Designing a minibinder against the ferritin-like protein YciE

The target is the ferritin-like metal-binding protein YciE from Actinomycetes.

Target sequence: MTAREKVIDWLNDAHAMERALEEVLQRHAKDAEGEAEVQARIERHIDETRGQAETVRGCIESLGGDVSGSKDAFAKMFGAMQGMANRPMADTMLKNALADFAAEQFEIACYRALIVACQEIGEEDVAFRLTDILHEEESMAQFLDQHLPGAVRAALVDSQ

Starting binder sequence: MSGVEALFELIDQFKDSEIFDNVTPEIALAFAFFLNTVDYSEDYSEEEVEERFEEFEEYVRENL

Co-folded model of the target and the binder:
Amino acid sequence: MTAREKVIDWLNDAHAMERALEEVLQRHAKDAEGEAEVQARIERHIDETRGQAETVRGCIESLGGDVSGSKDAFAKMFGAMQGMANRPMADTMLKNALADFAAEQFEIACYRALIVACQEIGEEDVAFRLTDILHEEESMAQFLDQHLPGAVRAALVDSQ
Amino acid sequence: MSGVEALFELIDQFKDSEIFDNVTPEIALAFAFFLNTVDYSEDYSEEEVEERFEEFEEYVRENL
């Protein structure tokens, strides 16, 4: 397998990752009704995620690949982050924030790696596009990081 | 292998693991942060990648 073919395979993982995440964020936006700032940020990130999937598809095609692969493993991983299976819905907003933060960290790791890979094979235009995606993921991770302490405190106050 | 290959190999090992079969919110969060420890400027042997994943598995068993 050539270096280019490996990068195409890894970009397909990123594309599958984005498709899986969009579904998760749609549920979390619905759960955030009544938390206007959080809901608006999640809704904006859904739009970002859709654009990222289209950008990654364009990158794959520009390298001579085709979009392929299954989102099933990433959907399972992100679904586990939510803790939805067989769990009470108490503290839903805290659990969603933790799951979303974990998902962003996972994506940041993948895109940082992909940027290096694309630079190593001389695909600077692809690396540039992925850097824009990385900045969006870092911005969302920063938002979630700033919100997590408040979500924890709210959950503890309600338990009193 | 490169740090990039190591990151994606760790993802593959996780997806194939018994830990992933029984994945919980805490395990998924821990794995996401674990991936951020990979240094993309470094080269890794296959043995080093396997050892890193085993250390992650041990962390999960002891703490999660």
């Amino acid at each position: 397998m050539t270096a280019r073919e490996k990068v195409i395979d890894w970009l397909n993982d990123a594309h599958a990752m984005e498709r899986a995440l969009e579904e998760v964020l749609q549920r979390h936006a619905k759960d955030a009704e009544g938390e206007a700032e959080v809901q608006a940020r999640i809704e904006r990130h859904i739009d970002e995620t859709r654009g990222q999937a289209e950008t990654v598809r364009g990158c794959i095609e520009s390298l001579g690949g085709d979009v392929s692969g299954s989102k099933d493993a990433f959907a399972k991983m992100f679904g586990a982050m939510q803790g939805m299976a067989n769990r009470p819905m108490a503290d839903t907003m805290l659990k969603n924030a933790l799951a979303d933060f974990a998902a962003e960290q996972f994506e940041i790791a993948c895109y940082r790696a992909l940027i290096v890979a694309c630079q190593e094979i001389g695909e600077e235009d692809v690396a540039f596009r992925l850097t824009d995606i990385l900045h969006e993921e870092e911005s969302m991770a920063q938002f979630l990081d700033q919100h997590l302490p408040g979500a924890v405190r709210a959950a503890l106050v309600d338990s009193q | 292998m490169s740090g990039v290959e190591a990151l994606f190999e760790l993802i593959d090992q996780f997806k194939d693991s018994e830990i992933f079969d029984n994945v919980t919110p805490e395990i998924a969060l821990a794995f996401a942060f674990f991936l951020n420890t990979v240094d993309y400027s470094e080269d890794y042997s296959e043995e080093e990648v396997e050892e890193r994943f085993e250390e992650f598995e041990e962390y999960v068993r002891e703490n999660l």

Every structure and outcome described here comes from a model's prediction, and none from an experiment.

The first round makes the changes Lys15→Phe and Asp16→Glu in the binder's first helix. It seems that this variant binds far more strongly than the starting design. The start has no reliably predicted placement on the target, whereas the variant settles with Phe15 against target Ala73, Phe74 and Met77. Glu16 makes no lasting contact. An aromatic ring plausibly suits this nonpolar patch better than a charged lysine, although neither change is tested alone. The variant becomes the running best.

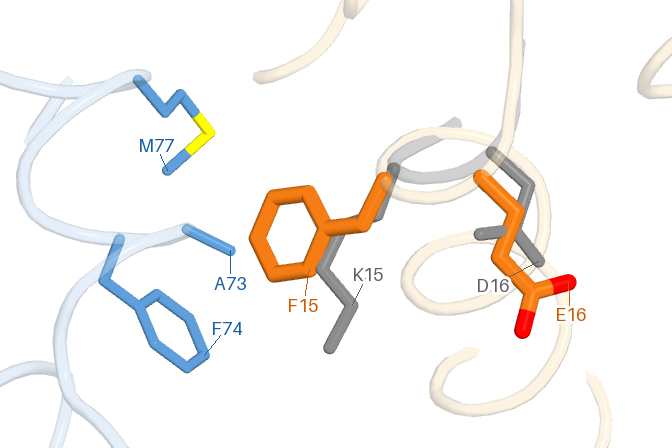
Lys15→Phe and Asp16→Glu near target Ala73, Phe74 and Met77, with old side chains in gray, new ones in orange and target residues in blue. Each close-up shows one of several predicted models, with close polar atoms joined by dashes; the text counts only contacts that most of the models share.

Applied to the binder's second helix, Glu26→Leu is predicted to be highly detrimental to binding. Glu26 has no persistent partner on the target, yet with leucine there the model can no longer place the binder with confidence. The contacts do not explain the loss, and the glutamate stays.

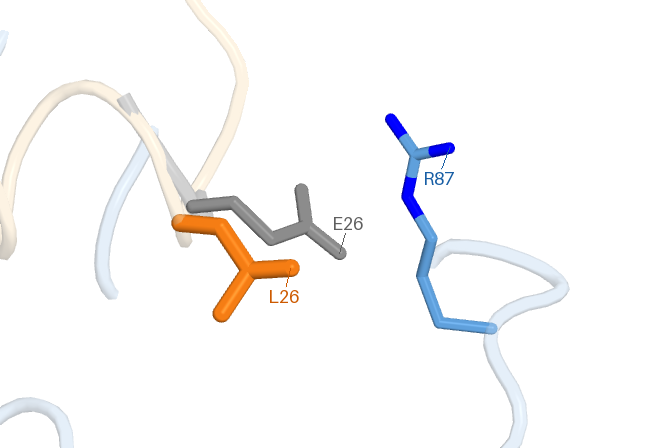
Glu26→Leu near target Arg87, with the variant laid onto the earlier design's pose.

The next variant is built from the running best with Phe20→Tyr and Tyr40→Trp in the loops and Asn36→Trp in the second helix. It is predicted to be much the weaker binder, and its placement becomes uncertain. Beforehand, binder Phe20 rests against target Ala73, Lys76 and Met77, Asn36 hydrogen-bonds to the backbone of target Gln105, and Tyr40 lies on target Arg112 and Ala113 while bonding to the backbone of Ala109. Larger side chains may disturb these fits, but no single one can be blamed. All are discarded.

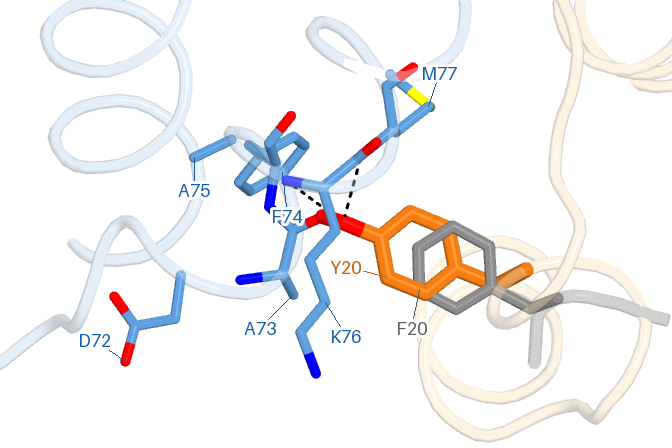
Phe20→Tyr beside the target stretch from Asp72 to Met77.

With Phe8→Gln in the first helix and Leu29→Tyr in the second, the binder shows reduced predicted binding. Gln8 keeps the phenylalanine's contact with target Trp10 but loses Leu114. Tyr29 extends from target Ala102, the leucine's partner, to Met81, Leu98 and Ala99, and hydrogen-bonds to the Met81 backbone. Binder Phe14 meanwhile leaves target Met77. The lost nonpolar packing may outweigh what the tyrosine adds, and the running best stands.

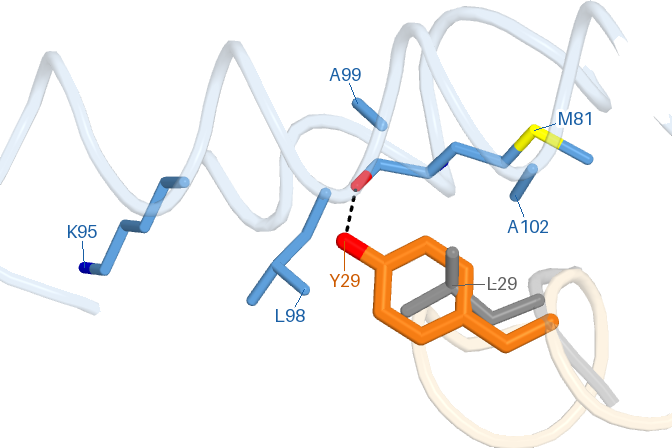
Leu29→Tyr among target Met81, Lys95, Leu98, Ala99 and Ala102.

Computationally, the binder carrying Ala28→Leu in its second helix binds far more favorably than the running best. The alanine reaches only target Met81, while the leucine spans Met77, Met81, Ala102 and Phe106. It appears to fill a hydrophobic hollow between target helices that a methyl group leaves mostly empty. Elsewhere, binder Glu5 meets target Lys6, binder Val23 meets Met77, and binder Asp21 forms a salt bridge with Lys76. Binder Leu7 leaves target Ala109 and Cys110, and binder Asp12 is no longer close to the like charge of target Asp13. Leu28 is carried forward.

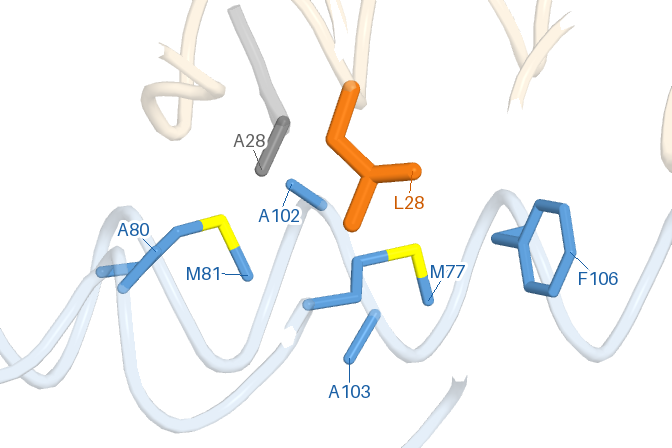
Ala28→Leu among target Met77, Ala80, Met81, Ala102, Ala103 and Phe106.

It seems that the variant with Ile11→Ala and Phe15→Tyr, both in the first helix, binds far less strongly than the running best. Ala11 still touches target Phe106, though with a smaller side chain, and Tyr15 adds target Met77 and Phe106 to Ala73 and Phe74. However, binder Val23 and Leu28 both lose target Met77, and binder Pro25 shifts from target Met81 to Met84. A new salt bridge from binder Glu26 to target Lys95 apparently cannot offset the disturbed packing. Neither change is kept.

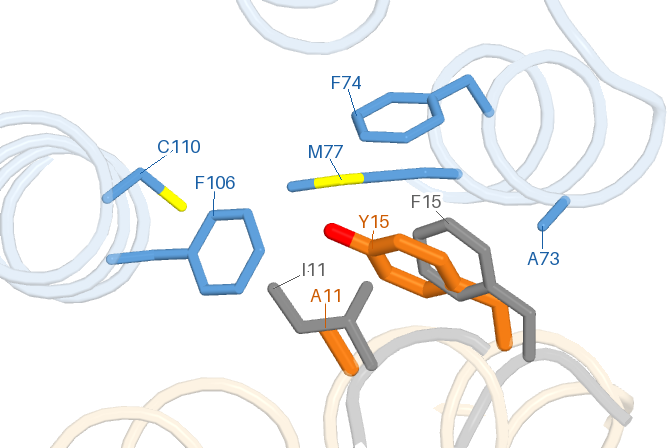
Phe15→Tyr and Ile11→Ala with target Ala73, Phe74, Met77, Phe106 and Cys110.

Applied together, Val23→Leu and Tyr40→Phe in the loops and Phe33→Glu in the second helix are predicted to be beneficial. Leu23 adds target Met81 to the valine's contact with Met77. Phe40 gives up the tyrosine's hydrogen bond to the backbone of target Ala113, but lies against Arg112 as well as Ala113 and Val116. Glu33 drops the phenylalanine's contact with target Gln105, and binder Phe15 gains target Met77. Fuller coverage of the methionines is a plausible reason, though the credit cannot be divided. This variant becomes the running best.

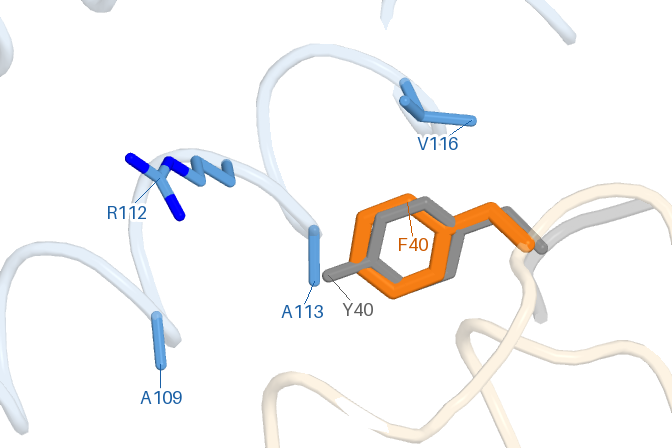
Tyr40→Phe beside target Ala109, Arg112, Ala113 and Val116.

The Leu23→Ile variant is built from this new running best and is predicted to be neither stronger nor weaker. Where leucine rests on target Met77 and Met81, isoleucine only grazes Lys76, Met77, Ala80 and Met81. This loop position seems to tolerate either branching pattern, and leucine remains.

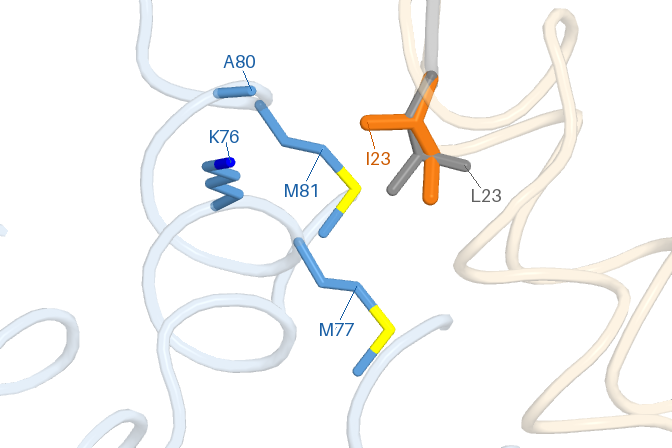
Leu23→Ile near target Lys76, Met77, Ala80 and Met81.

The variant with Glu5→Met in the first helix and Leu35→Ala in the second shows sharply reduced binding in the model. Met5 keeps target Trp10 but cannot form the glutamate's salt bridge with Lys6. Ala35 only brushes target Ala109, where leucine covers both it and Phe106. Binder Leu7 also loses target Ala113, while binder Phe15 gains Phe106 and binder Asn36 hydrogen-bonds to Arg112. Either the missing charge or the missing bulk could be responsible, and both changes are dropped.

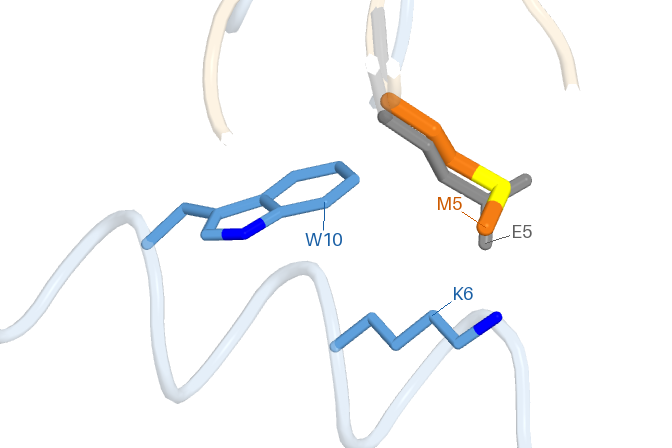
Glu5→Met beside target Lys6 and Trp10.

Computationally, the binder carrying Phe20→Met, Leu28→Tyr and Ala32→Thr binds very unfavorably compared with the running best. Met20 holds target Lys76, adding a backbone hydrogen bond, but loses Ala73 and Met77. Tyr28 bonds to the backbone of target Ala99 and Ala103 while giving up Met81 and Phe106. Thr32, in the second helix, keeps the alanine's partners, target Gln105 and Phe106. Binder Leu35 loses target Ala109, and binder Asp12 again nears target Asp13. Hydrogen bonds appear a poor exchange for nonpolar packing here, and the variant is set aside.

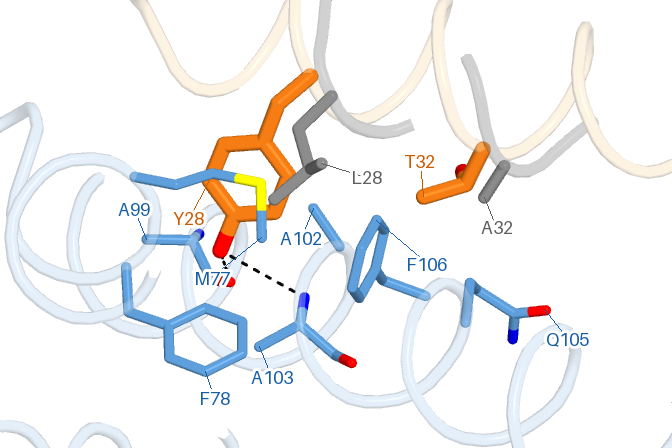
Leu28→Tyr and Ala32→Thr with target Met77, Phe78, Ala99, Ala102, Ala103, Gln105 and Phe106.

It seems that combining Glu5→Leu, Phe15→Met and Leu29→Ile gives a binder that holds far less strongly than the running best. No dependable arrangement of the complex emerges. The changes remove the charge that pairs with target Lys6, the ring against target Ala73, Phe74 and Met77, and the leucine lying along target Phe101, Ala102 and Gln105. Their effects cannot be separated, and none is retained.

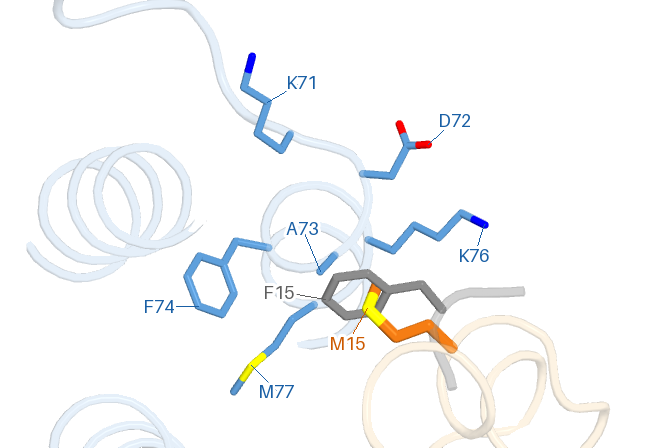
Phe15→Met near target Lys71, Asp72, Ala73, Phe74, Lys76 and Met77.

Applied to the running best, Phe15→Leu, Leu28→Ala and Leu29→Gln are predicted to be strongly detrimental. Leu15 keeps target Ala73 and Phe74 but not Met77. Ala28 scarcely reaches target Ala102, and Gln29 retains Ala102 while losing Phe101 and Gln105. Binder Leu7 gains target Ala109 and binder Asn36 bonds to target Arg112. Undoing the earlier gain at position 28 is a likely contributor, and the running best is unchanged.

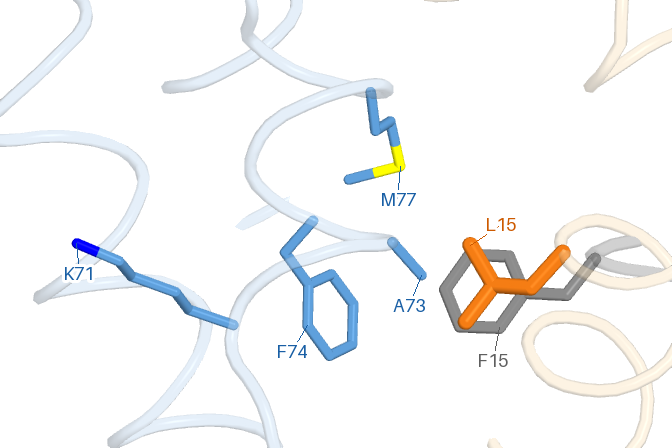
Phe15→Leu beside target Lys71, Ala73, Phe74 and Met77.

Another variant pairs Phe15→Leu with Glu18→Asp in the adjoining loop. Toward the target, it is predicted to be about equal to the running best. Leu15 now touches only target Ala73, and neither acid at position 18 has a steady partner. Binder Leu28 gains target Phe78 as binder Phe20 loses Ala73. The ring at position 15 thus seems replaceable by leucine, which points to positions 28 and 29 in the previous round. The variant is not adopted.

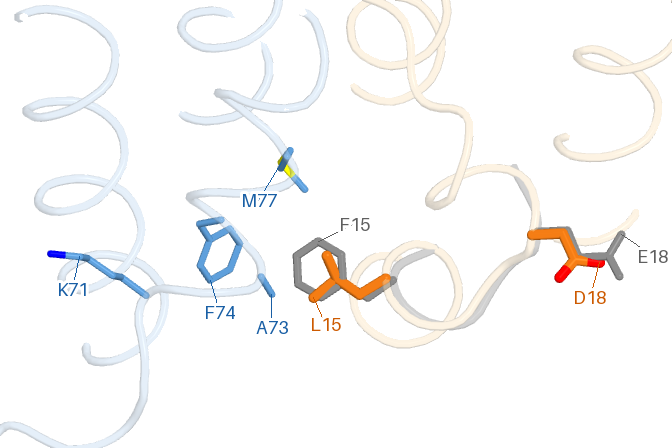
Phe15→Leu and Glu18→Asp, with target Lys71, Ala73, Phe74 and Met77.

The variant with the loop changes Phe20→Trp and Phe40→Asn shows greatly reduced predicted binding. Trp20 meets the same target residues as phenylalanine, Ala73, Lys76 and Met77. Asn40 keeps target Ala113 and Val116 but loses Arg112, and binder Val4 picks up target Ala117. A small polar amide probably covers this surface less well than a ring, but the modest shifts in contact do not fully explain so large a loss. Both phenylalanines stay.

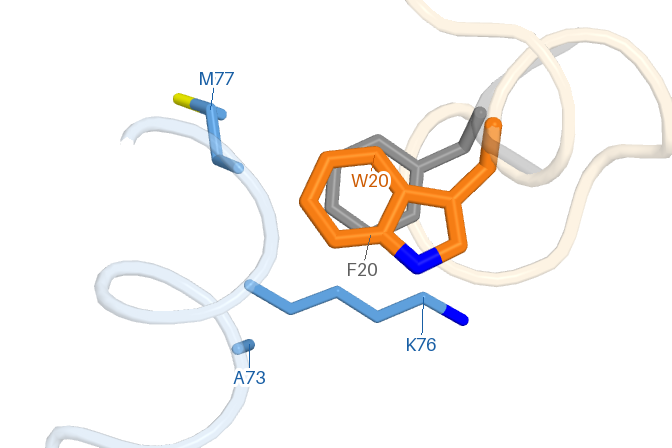
Phe20→Trp against target Ala73, Lys76 and Met77.

Computationally, the binder carrying Glu5→Leu and Phe15→Tyr binds unfavorably compared with the running best. Leu5 touches target Trp10 but forfeits the salt bridge to Lys6. Tyr15 keeps only target Phe74, and binder Phe20 slips off target Ala73. The lost charge pair and a hydroxyl brought to a nonpolar patch may each contribute. Neither change goes forward.

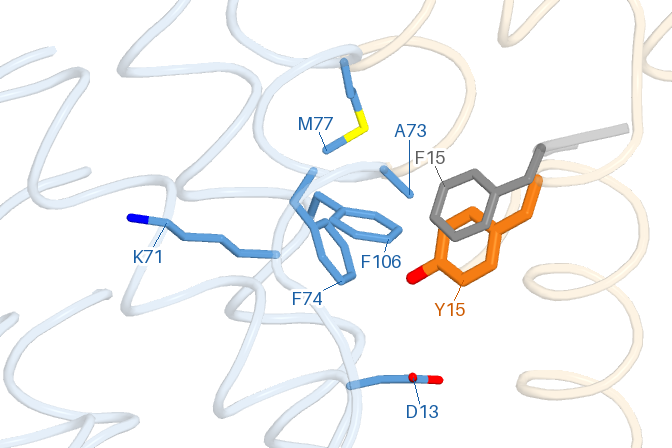
Phe15→Tyr with target Asp13, Lys71, Ala73, Phe74, Met77 and Phe106.

It seems that the variant with Glu5→Val and Ala32→Gln binds much less strongly than the running best. The model finds no trustworthy position for it. Valine cannot pair with target Lys6, and glutamine may be too large for the spot where alanine sits against target Gln105 and Phe106. Without a pose these remain conjectures, and the changes are discarded.

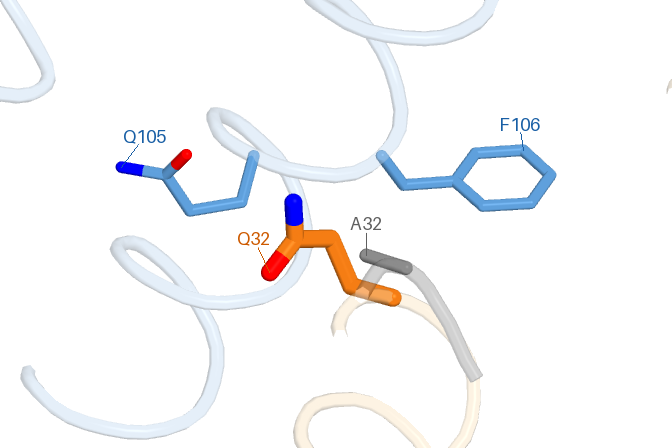
Ala32→Gln beside target Gln105 and Phe106.

Applied together, Phe15→Asp, Leu29→Phe and Phe40→Tyr are predicted to be detrimental. Asp15 makes only glancing contact with target Ala73, which binder Phe20 loses. Phe29 keeps target Phe101 and Gln105 but not Ala102. Tyr40 preserves the phenylalanine's contacts and restores the hydrogen bond to the backbone of target Ala113, while binder Val4 gains target Ala117. A carboxylate facing a hydrophobic patch is a plausible cost, though it is not isolated. The running best stands.

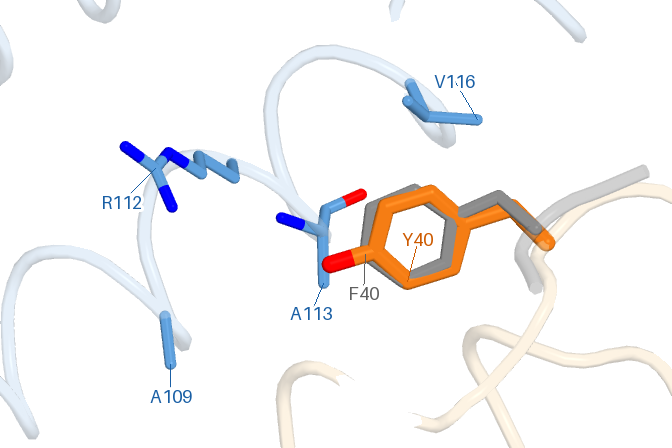
Phe40→Tyr beside target Ala109, Arg112, Ala113 and Val116.

A variant is built with Leu7→Arg and Phe14→Tyr in the first helix and Asp21→Asn in the loop. It is predicted to be by far the weaker binder. Arg7 trades the leucine's contact with target Ala113 for a hydrogen bond to the Ala109 backbone. Tyr14, like phenylalanine, merely skims target Met77. Asn21 reduces the salt bridge with target Lys76 to a hydrogen bond, and binder Leu28 loses target Met77. Both charge changes may hurt, particularly the arginine placed near target Arg112. The variant is not kept.

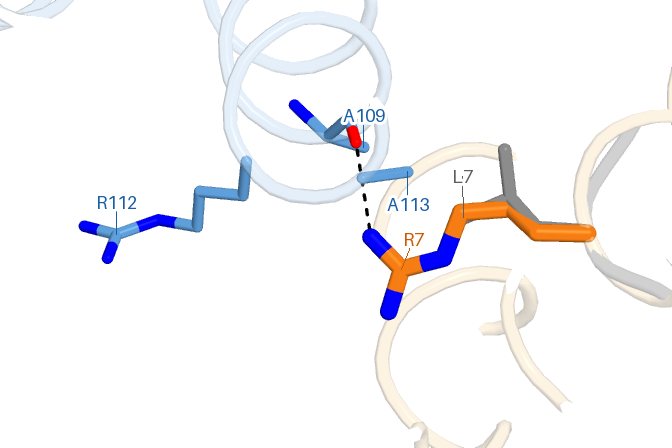
Leu7→Arg near target Ala109, Arg112 and Ala113.

The best design overall comes from the seventh round and carries Lys15→Phe, Asp16→Glu, Val23→Leu, Ala28→Leu, Phe33→Glu and Tyr40→Phe. It has a confidently modelled interface and is predicted to bind far better than the start.

Final binder sequence: MSGVEALFELIDQFFESEIFDNLTPEILLAFAEFLNTVDFSEDYSEEEVEERFEEFEEYVRENL

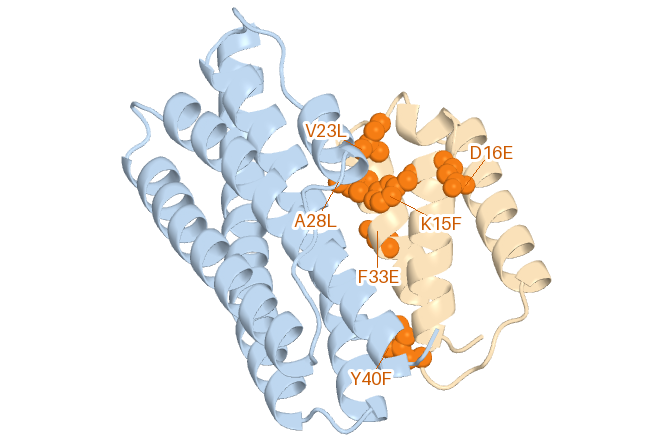
The final complex, with the target in pale blue, the binder in pale orange and side chains that differ from the start as orange spheres.

The predictions favor a binder that covers this target's helices with nonpolar side chains of fitting size. The clearest preference is for leucine at binder position 28, among target Met77, Met81, Ala102 and Phe106. Around it, the binder's Ile11, Pro25, Leu29, Phe31, Leu35 and small Ala32 extend the packing. The target patch from Ala73 to Met81 suits phenylalanine or leucine at binder position 15, phenylalanine at 20, and leucine or isoleucine at 23. At the other end, binder Val4, Leu7, Phe8 and Phe40 cover target Trp10 and the stretch from Arg112 to Val116. Acidic side chains at binder positions 5 and 21 pair with target Lys6 and Lys76.

The predictions disfavor removing those charges, shrinking the leucines at binder positions 28 and 35, enlarging Ala32, and trading nonpolar packing for hydrogen bonds, although most of this evidence comes from combined changes. They also favor keeping binder Glu26, whose replacement by leucine alone is costly even though it has no steady contact with the target.